# A nanobody against the DRBM domain of Ribonuclease 3

The nanobody covers a mostly helical face of the DRBM domain of Caenorhabditis elegans Ribonuclease 3. Tryptophan, methionine and leucine side chains form a hydrophobic patch there, bordered by strands and loops carrying charged residues.

Target sequence: DAKSHLQQWCLAMRDPSSSEPDMPEYRVLGIEGPTNNRIFKIAVYYKGKRLASAAESNVHKAELRVAELALANLES

Starting nanobody: QLQLVESGGGLVQAGGSMRLSCAASRNIRKYIVGWHRQAPGKQRELVAKIFYIFETYADSVKGRFTISRDNTKNTVYLQMNSLKVEDTAVYYCAAYSVRTGVTYWGQGTQVTVSS

The two are predicted to dock like this:
């Protein structure tokens, strides 16, 4: 899936001598809407740079969507 | 499939500069492209790699070497400044596809740094 693919990409860019490789970081930017109809805005970062952001009805969907967008931006 | 041809190597005095080029037979935008080097009797080691706006350098070359690319020419460059005798090696261009897991290698170009 897109999250796994993005992680593989980040591992491939790592400094092999580093004990702590840079990994994708997903952050919640905001949560809106009533409790039973939440919209989660999530972004993914790599080395402090925002790669993409997305909004979806749950965190899992939002993370997958933002990972797909990040890969598209990186591979374009 | 993807072919990589290095050029620009040769003999240079310590403290000097040299620029290596890696010409690809087709678009390299989707590849992590990098330079590796192998000195006699040593294992091949990463020098630098580039993808999108991200660059990674080995500690031994940070501040002295710069990797860059020109996607319109399908070419990646390694600018080597403040060269040391320890930088003497065969330098190889490599392109790695995360999608397929395949690495393509060039033939290598010799860099010799004399004191």
């Amino acid at each position: 899936d897109a999250k796994s693919h993005l992680q593989q990409w980040c591992l491939a860019m790592r400094d092999p001598s580093s004990s702590e490789p840079d990994m994708p970081e997903y952050r919640v930017l905001g949560i809106e809407g009533p409790t039973n109809n939440r919209i989660f805005k999530i972004a993914v970062y790599y080395k402090g740079k925002r790669l993409a952001s997305a909004a979806e009805s749950n965190v899992h969907k939002a993370e997958l969507r933002v990972a797909e967008l990040a890969l598209a931006n990186l591979e374009s | 499939q993807l072919q990589l041809v290095e050029s620009g190597g040769g003999l240079v005095q310590a403290g000097g500069s040299m620029r290596l080029s890696c010409a690809a037979s087709r678009n390299i935008r989707k590849y992590i492209v990098g330079w590796h080097r192998q000195a006699p009797g040593k294992q091949r080691e990463l020098v630098a790699k580039i993808f999108y706006i991200f660059e990674t350098y080995a500690d031994s070359v940070k501040g002295r070497f710069t990797i860059s690319r020109d996607n319109t020419k399908n070419t990646v460059y390694l600018q080597m400044n403040s060269l040391k005798v320890e930088d003497t090696a065969v330098y190889y261009c490599a392109a790695y596809s995360v999608r397929t897991g395949v690495t393509y290698w060039g033939q290598g170009t010799q860099v010799t740094v004399s004191s």

Structures and outcomes alike are computed rather than measured, with each effect reflecting how a predicted interface scores. Numbering runs sequentially along each chain and follows no antibody scheme. Each mutant is built on and compared with the baseline, the best design so far, and its swaps carry forward only where stated.

## CDR2 on the hydrophobic patch and adjoining loop

F to Y at position 51 scores below the starting design. The binder's F51 lies against target W9, M13 and L74, whereas the mutant cannot be placed reliably on the target. The added hydroxyl may be costly to bury among such nonpolar neighbours.

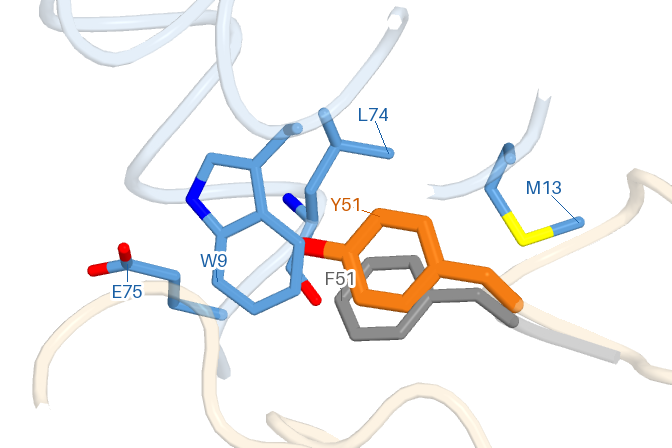
F to Y at position 51 beside target W9, M13 and L74, with the old side chain gray, the new one orange and target residues blue. Only one of the repeated predictions is pictured each time, with dashes for its possible hydrogen bonds; some don't hold up in repeat predictions, and the text doesn't count them.

T to W at position 56 ranks about level with the baseline. Threonine hydrogen-bonds to the backbone of target M13 and touches D15; tryptophan bonds to D15 and rests against D15 and P16. Meanwhile binder L46 loses target P16, so gains and losses plausibly cancel.

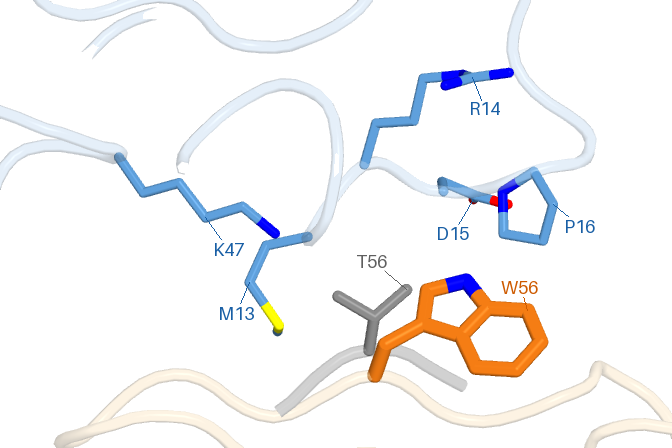
T to W at position 56, with target M13, D15 and P16.

## The CDRs along the helices and C-terminus

With I to T at position 32 and V to I at position 98, predicted affinity is lower. In the baseline, binder I32 meets target A12 and M13, and binder V98 meets target Q8 and W9. The mutant's pose is uncertain. Threonine may be too polar here, but the two effects cannot be separated.

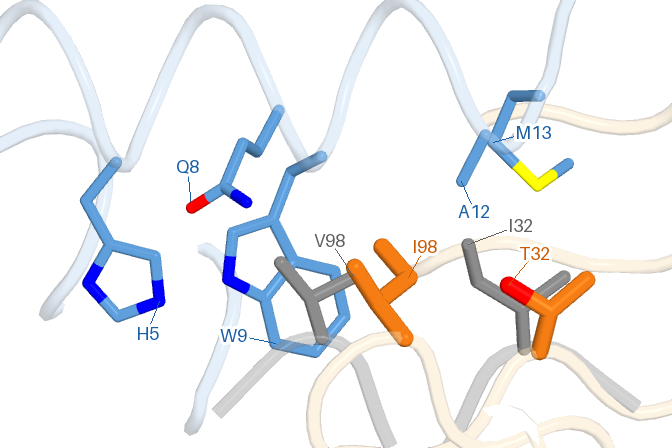
I to T at position 32 and V to I at position 98, with target Q8, W9, A12 and M13.

Pairing F to W at position 51 with Y to F at position 52 leaves the ranking essentially unchanged. Binder W51 keeps target W9, M13 and L74 and adds C10 and Y46, while binder F52 still touches target L74. The wider contact brings no evident benefit in this pairing.

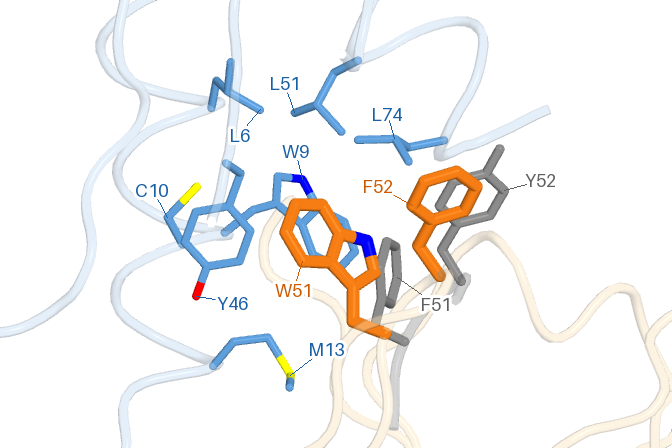
F to W at position 51 and Y to F at position 52, with target W9, C10, M13, Y46 and L74.

R to Y at position 29 ranks lower. The arginine lies against S76, the target's terminal residue, and hydrogen-bonds to its backbone. Tyrosine gives no dependable pose; perhaps a rigid ring cannot reproduce that flexible, charged reach.

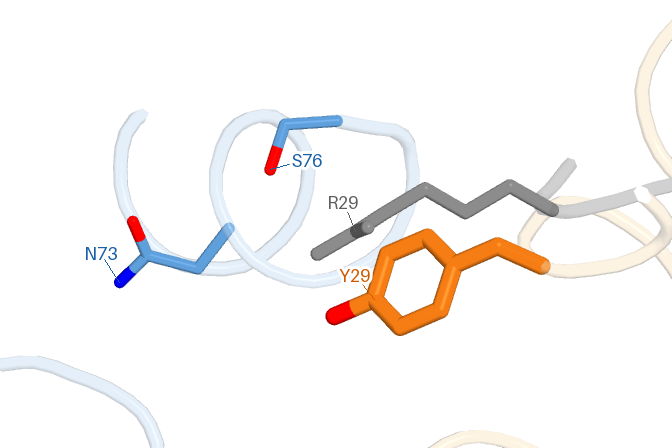
R to Y at position 29, with target N73 and S76.

## CDR2 from the helices to the strands

Y to S at position 52 scores far above the baseline and is carried forward. Serine touches target L74 as tyrosine does, but nearby binder F54 now reaches target W9 and L74. Removing one bulky ring probably lets the other settle onto the hydrophobic patch.

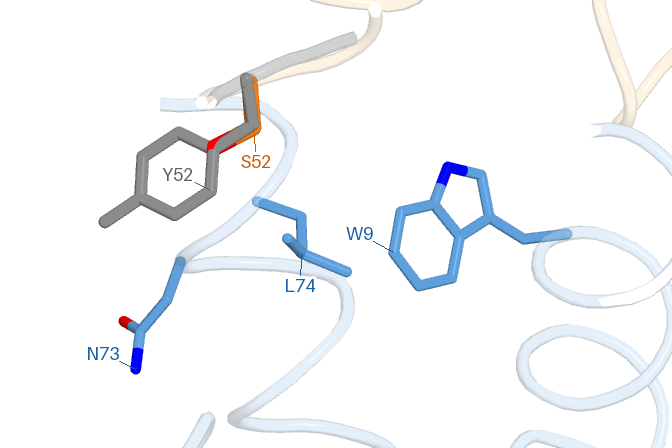
Y to S at position 52, with target W9, N73 and L74.

Predicted affinity is far lower with T to K at position 56. Threonine supplies the hydrogen bond to target M13's backbone, and the lysine mutant has no trustworthy pose. Target D15 might seem to invite a positive charge, and tryptophan manages without that backbone bond, so the contacts leave this drop unexplained.

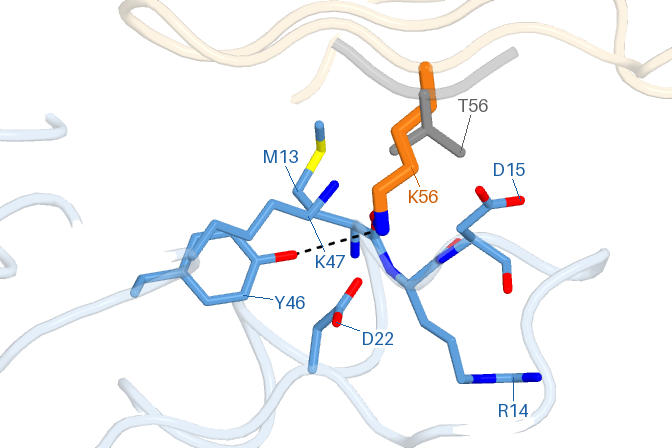
T to K at position 56, with target M13, R14, D15 and K47.

Together, K to E at position 49 and I to Y at position 50 rank far lower. Binder K49 hydrogen-bonds to the backbone of target A12 and R14, while binder I50 only grazes target M13. The mutant's placement is unresolved. Glutamate cannot donate to backbone carbonyls, a plausible cause, though the tyrosine could also contribute.

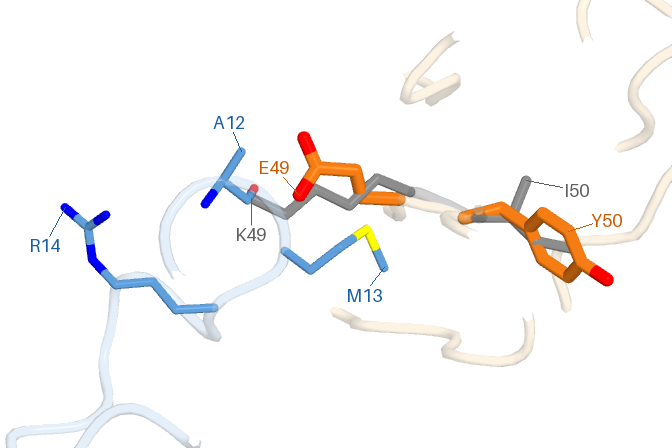
K to E at position 49 and I to Y at position 50, laid onto the earlier pose beside target A12, M13 and R14.

I to E at position 53 ranks higher and becomes the baseline. Isoleucine simply leans on the target's K49, a strand residue. Glutamate keeps that contact and adds a salt bridge to it, which likely outweighs the loss of a bridge between binder K62 and target D15.

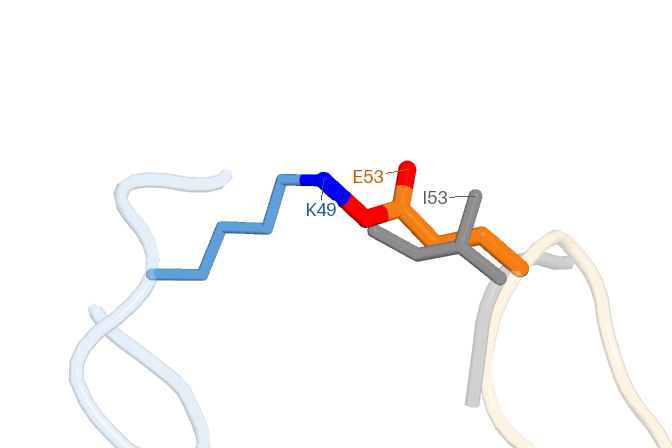
I to E at position 53, with target K49.

## The helical face and its rim

Combining I to V at position 32 with V to Y at position 98 gives higher predicted affinity, and both swaps join the baseline. Binder V32 keeps target A12 and M13 but gives up a contact with W9. Binder Y98 extends beyond target Q8 and W9 to H5 and L71, and hydrogen-bonds to E75. That reach looks useful, although neither swap is tested alone.

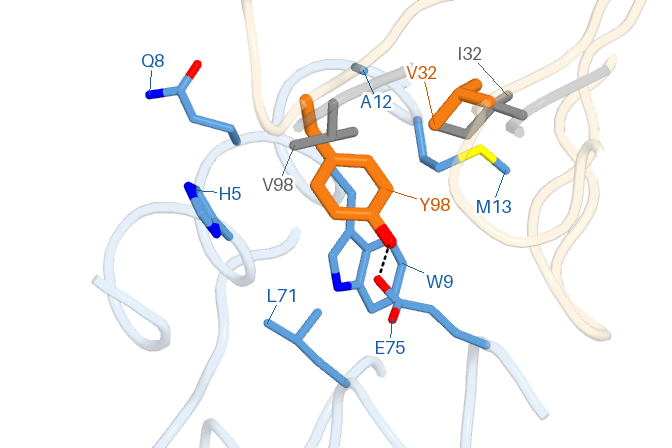
I to V at position 32 and V to Y at position 98, with target H5, W9, A12, M13, L71 and E75.

Y to N at position 98 scores far below this new baseline. Asparagine retains target Q8 and W9 and bonds to the backbone of H5, but loses L71 and the bond to E75. A small polar group apparently cannot replace the ring's broad surface.

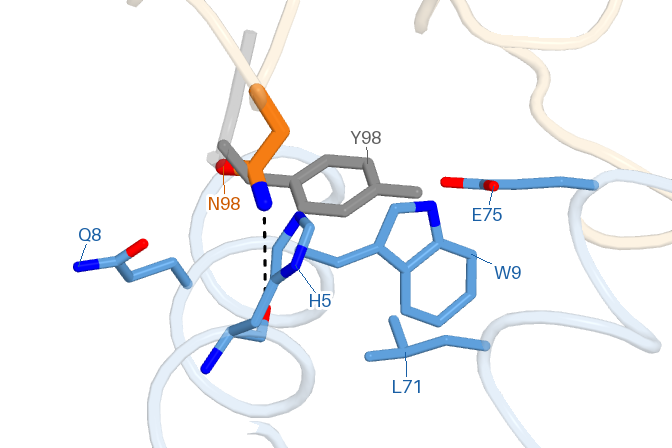
Y to N at position 98, with target H5, Q8, W9, L71 and E75.

The reverse swap in CDR2, S to Y at position 52, ranks far lower. Serine sits against target L74, and restoring tyrosine leaves no convincing pose. This supports the inference that a ring here crowds the interface.

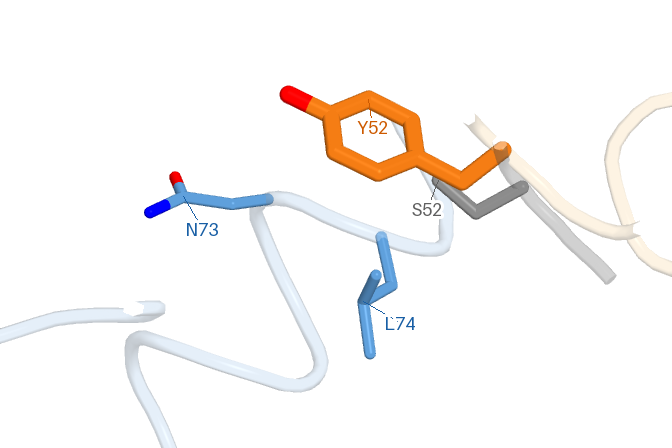
S to Y at position 52, with target N73 and L74.

For V to N at position 32, predicted affinity is lower. Valine fits against target A12 and M13, which asparagine hardly reaches, and binder K49 also loses its packing against A12. This nonpolar spot seems to prefer a hydrocarbon partner.

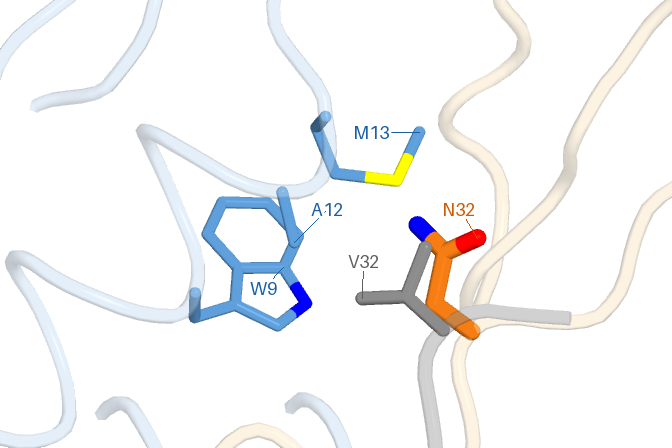
V to N at position 32, with target W9, A12 and M13.

The mutant with K to M at position 49 and Y to D at position 98 scores far below the baseline. Its pose is uncertain, and either swap could be responsible. Methionine cannot make lysine's bonds to the target backbone, and aspartate replaces the ring with a negative charge, potentially near target E75.

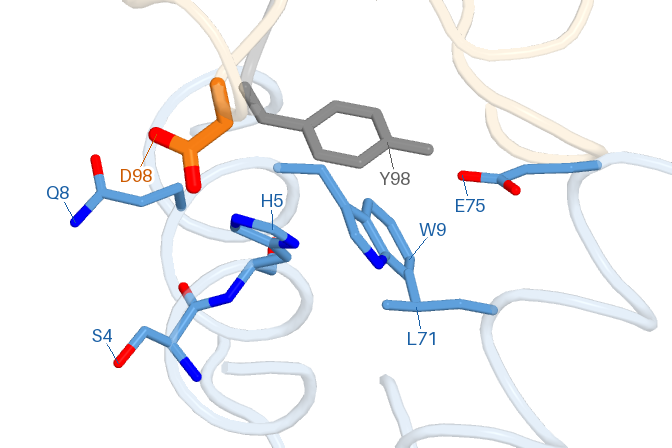
Y to D at position 98, laid onto the earlier pose beside target H5, Q8, W9 and E75.

Y to M at position 98 ranks lower. Methionine holds target Q8 and W9 but misses H5, L71 and E75. The penalty is milder than asparagine's, suggesting that hydrophobic bulk supplies part of what tyrosine offers.

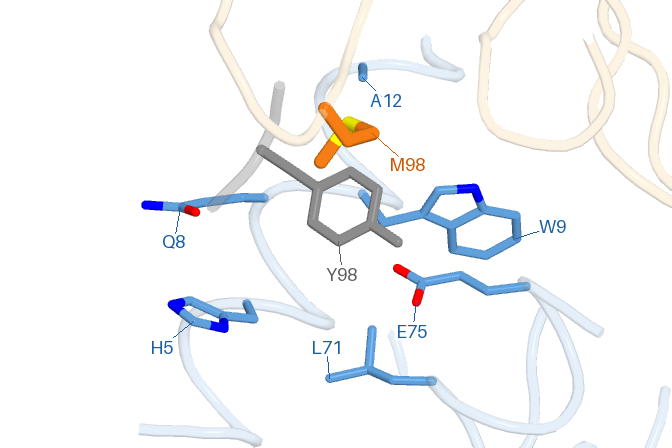
Y to M at position 98, with target H5, Q8, W9, L71 and E75.

With Y to R at position 98 and R to S at position 99, predicted affinity is far lower. Binder R98 covers target H5, Q8 and W9 and bonds to Q8, but loses L71 and E75. Binder S99 makes no lasting contact, whereas R99 hydrogen-bonds to target H5 and forms a salt bridge with E75. Losses at either position may matter.

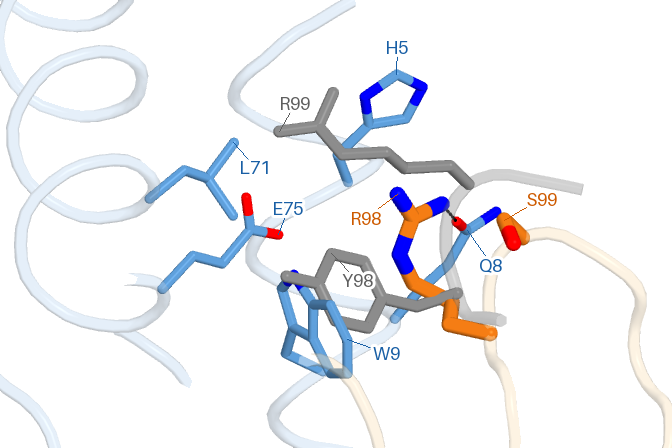
Y to R at position 98 and R to S at position 99, with target H5, Q8, L71 and E75.

R to E at position 29 scores below the baseline. Arginine now rests against target E75 and S76, which glutamate only brushes. Shorter reach and repulsion from E75 are both reasonable explanations.

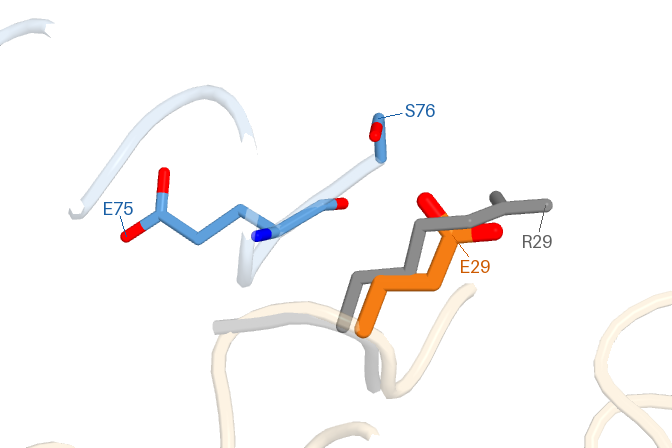
R to E at position 29, with target E75 and S76.

## The whole interface

The best design ranks far higher than the start. It carries I to V at position 32, Y to S at position 52, I to E at position 53 and V to Y at position 98, and its interface is predicted with confidence.

Final nanobody: QLQLVESGGGLVQAGGSMRLSCAASRNIRKYVVGWHRQAPGKQRELVAKIFSEFETYADSVKGRFTISRDNTKNTVYLQMNSLKVEDTAVYYCAAYSYRTGVTYWGQGTQVTVSS

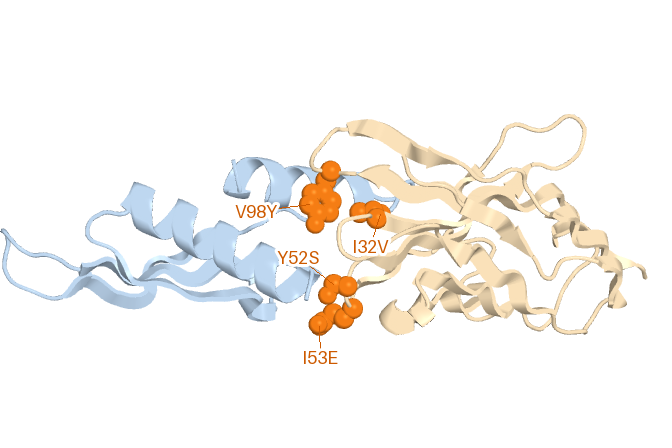
The final complex, with the target pale blue, the binder pale orange and side chains that differ from the start as orange spheres.

The predictions favor a nonpolar centre: binder F51 and F54 over target W9 and L74, and an aliphatic residue at position 32 against target A12 and M13. Small serine at 52 gives the largest gain, apparently by making room for F54. At 98, tyrosine is preferred among the residues tried, spanning both helices and bonding to target E75.

Around that centre, they favor matched polar partners: binder E53 for target K49, binder K49 for the target backbone at A12 and R14, and binder R29 and R99 near target E75. The evidence for binder positions 49 and 99 comes only from paired swaps. Position 56 accepts threonine or tryptophan. The predictions argue against tyrosine at 29, 51 or 52, glutamate at 29, polar residues at 32, lysine at 56, and giving up the ring at 98.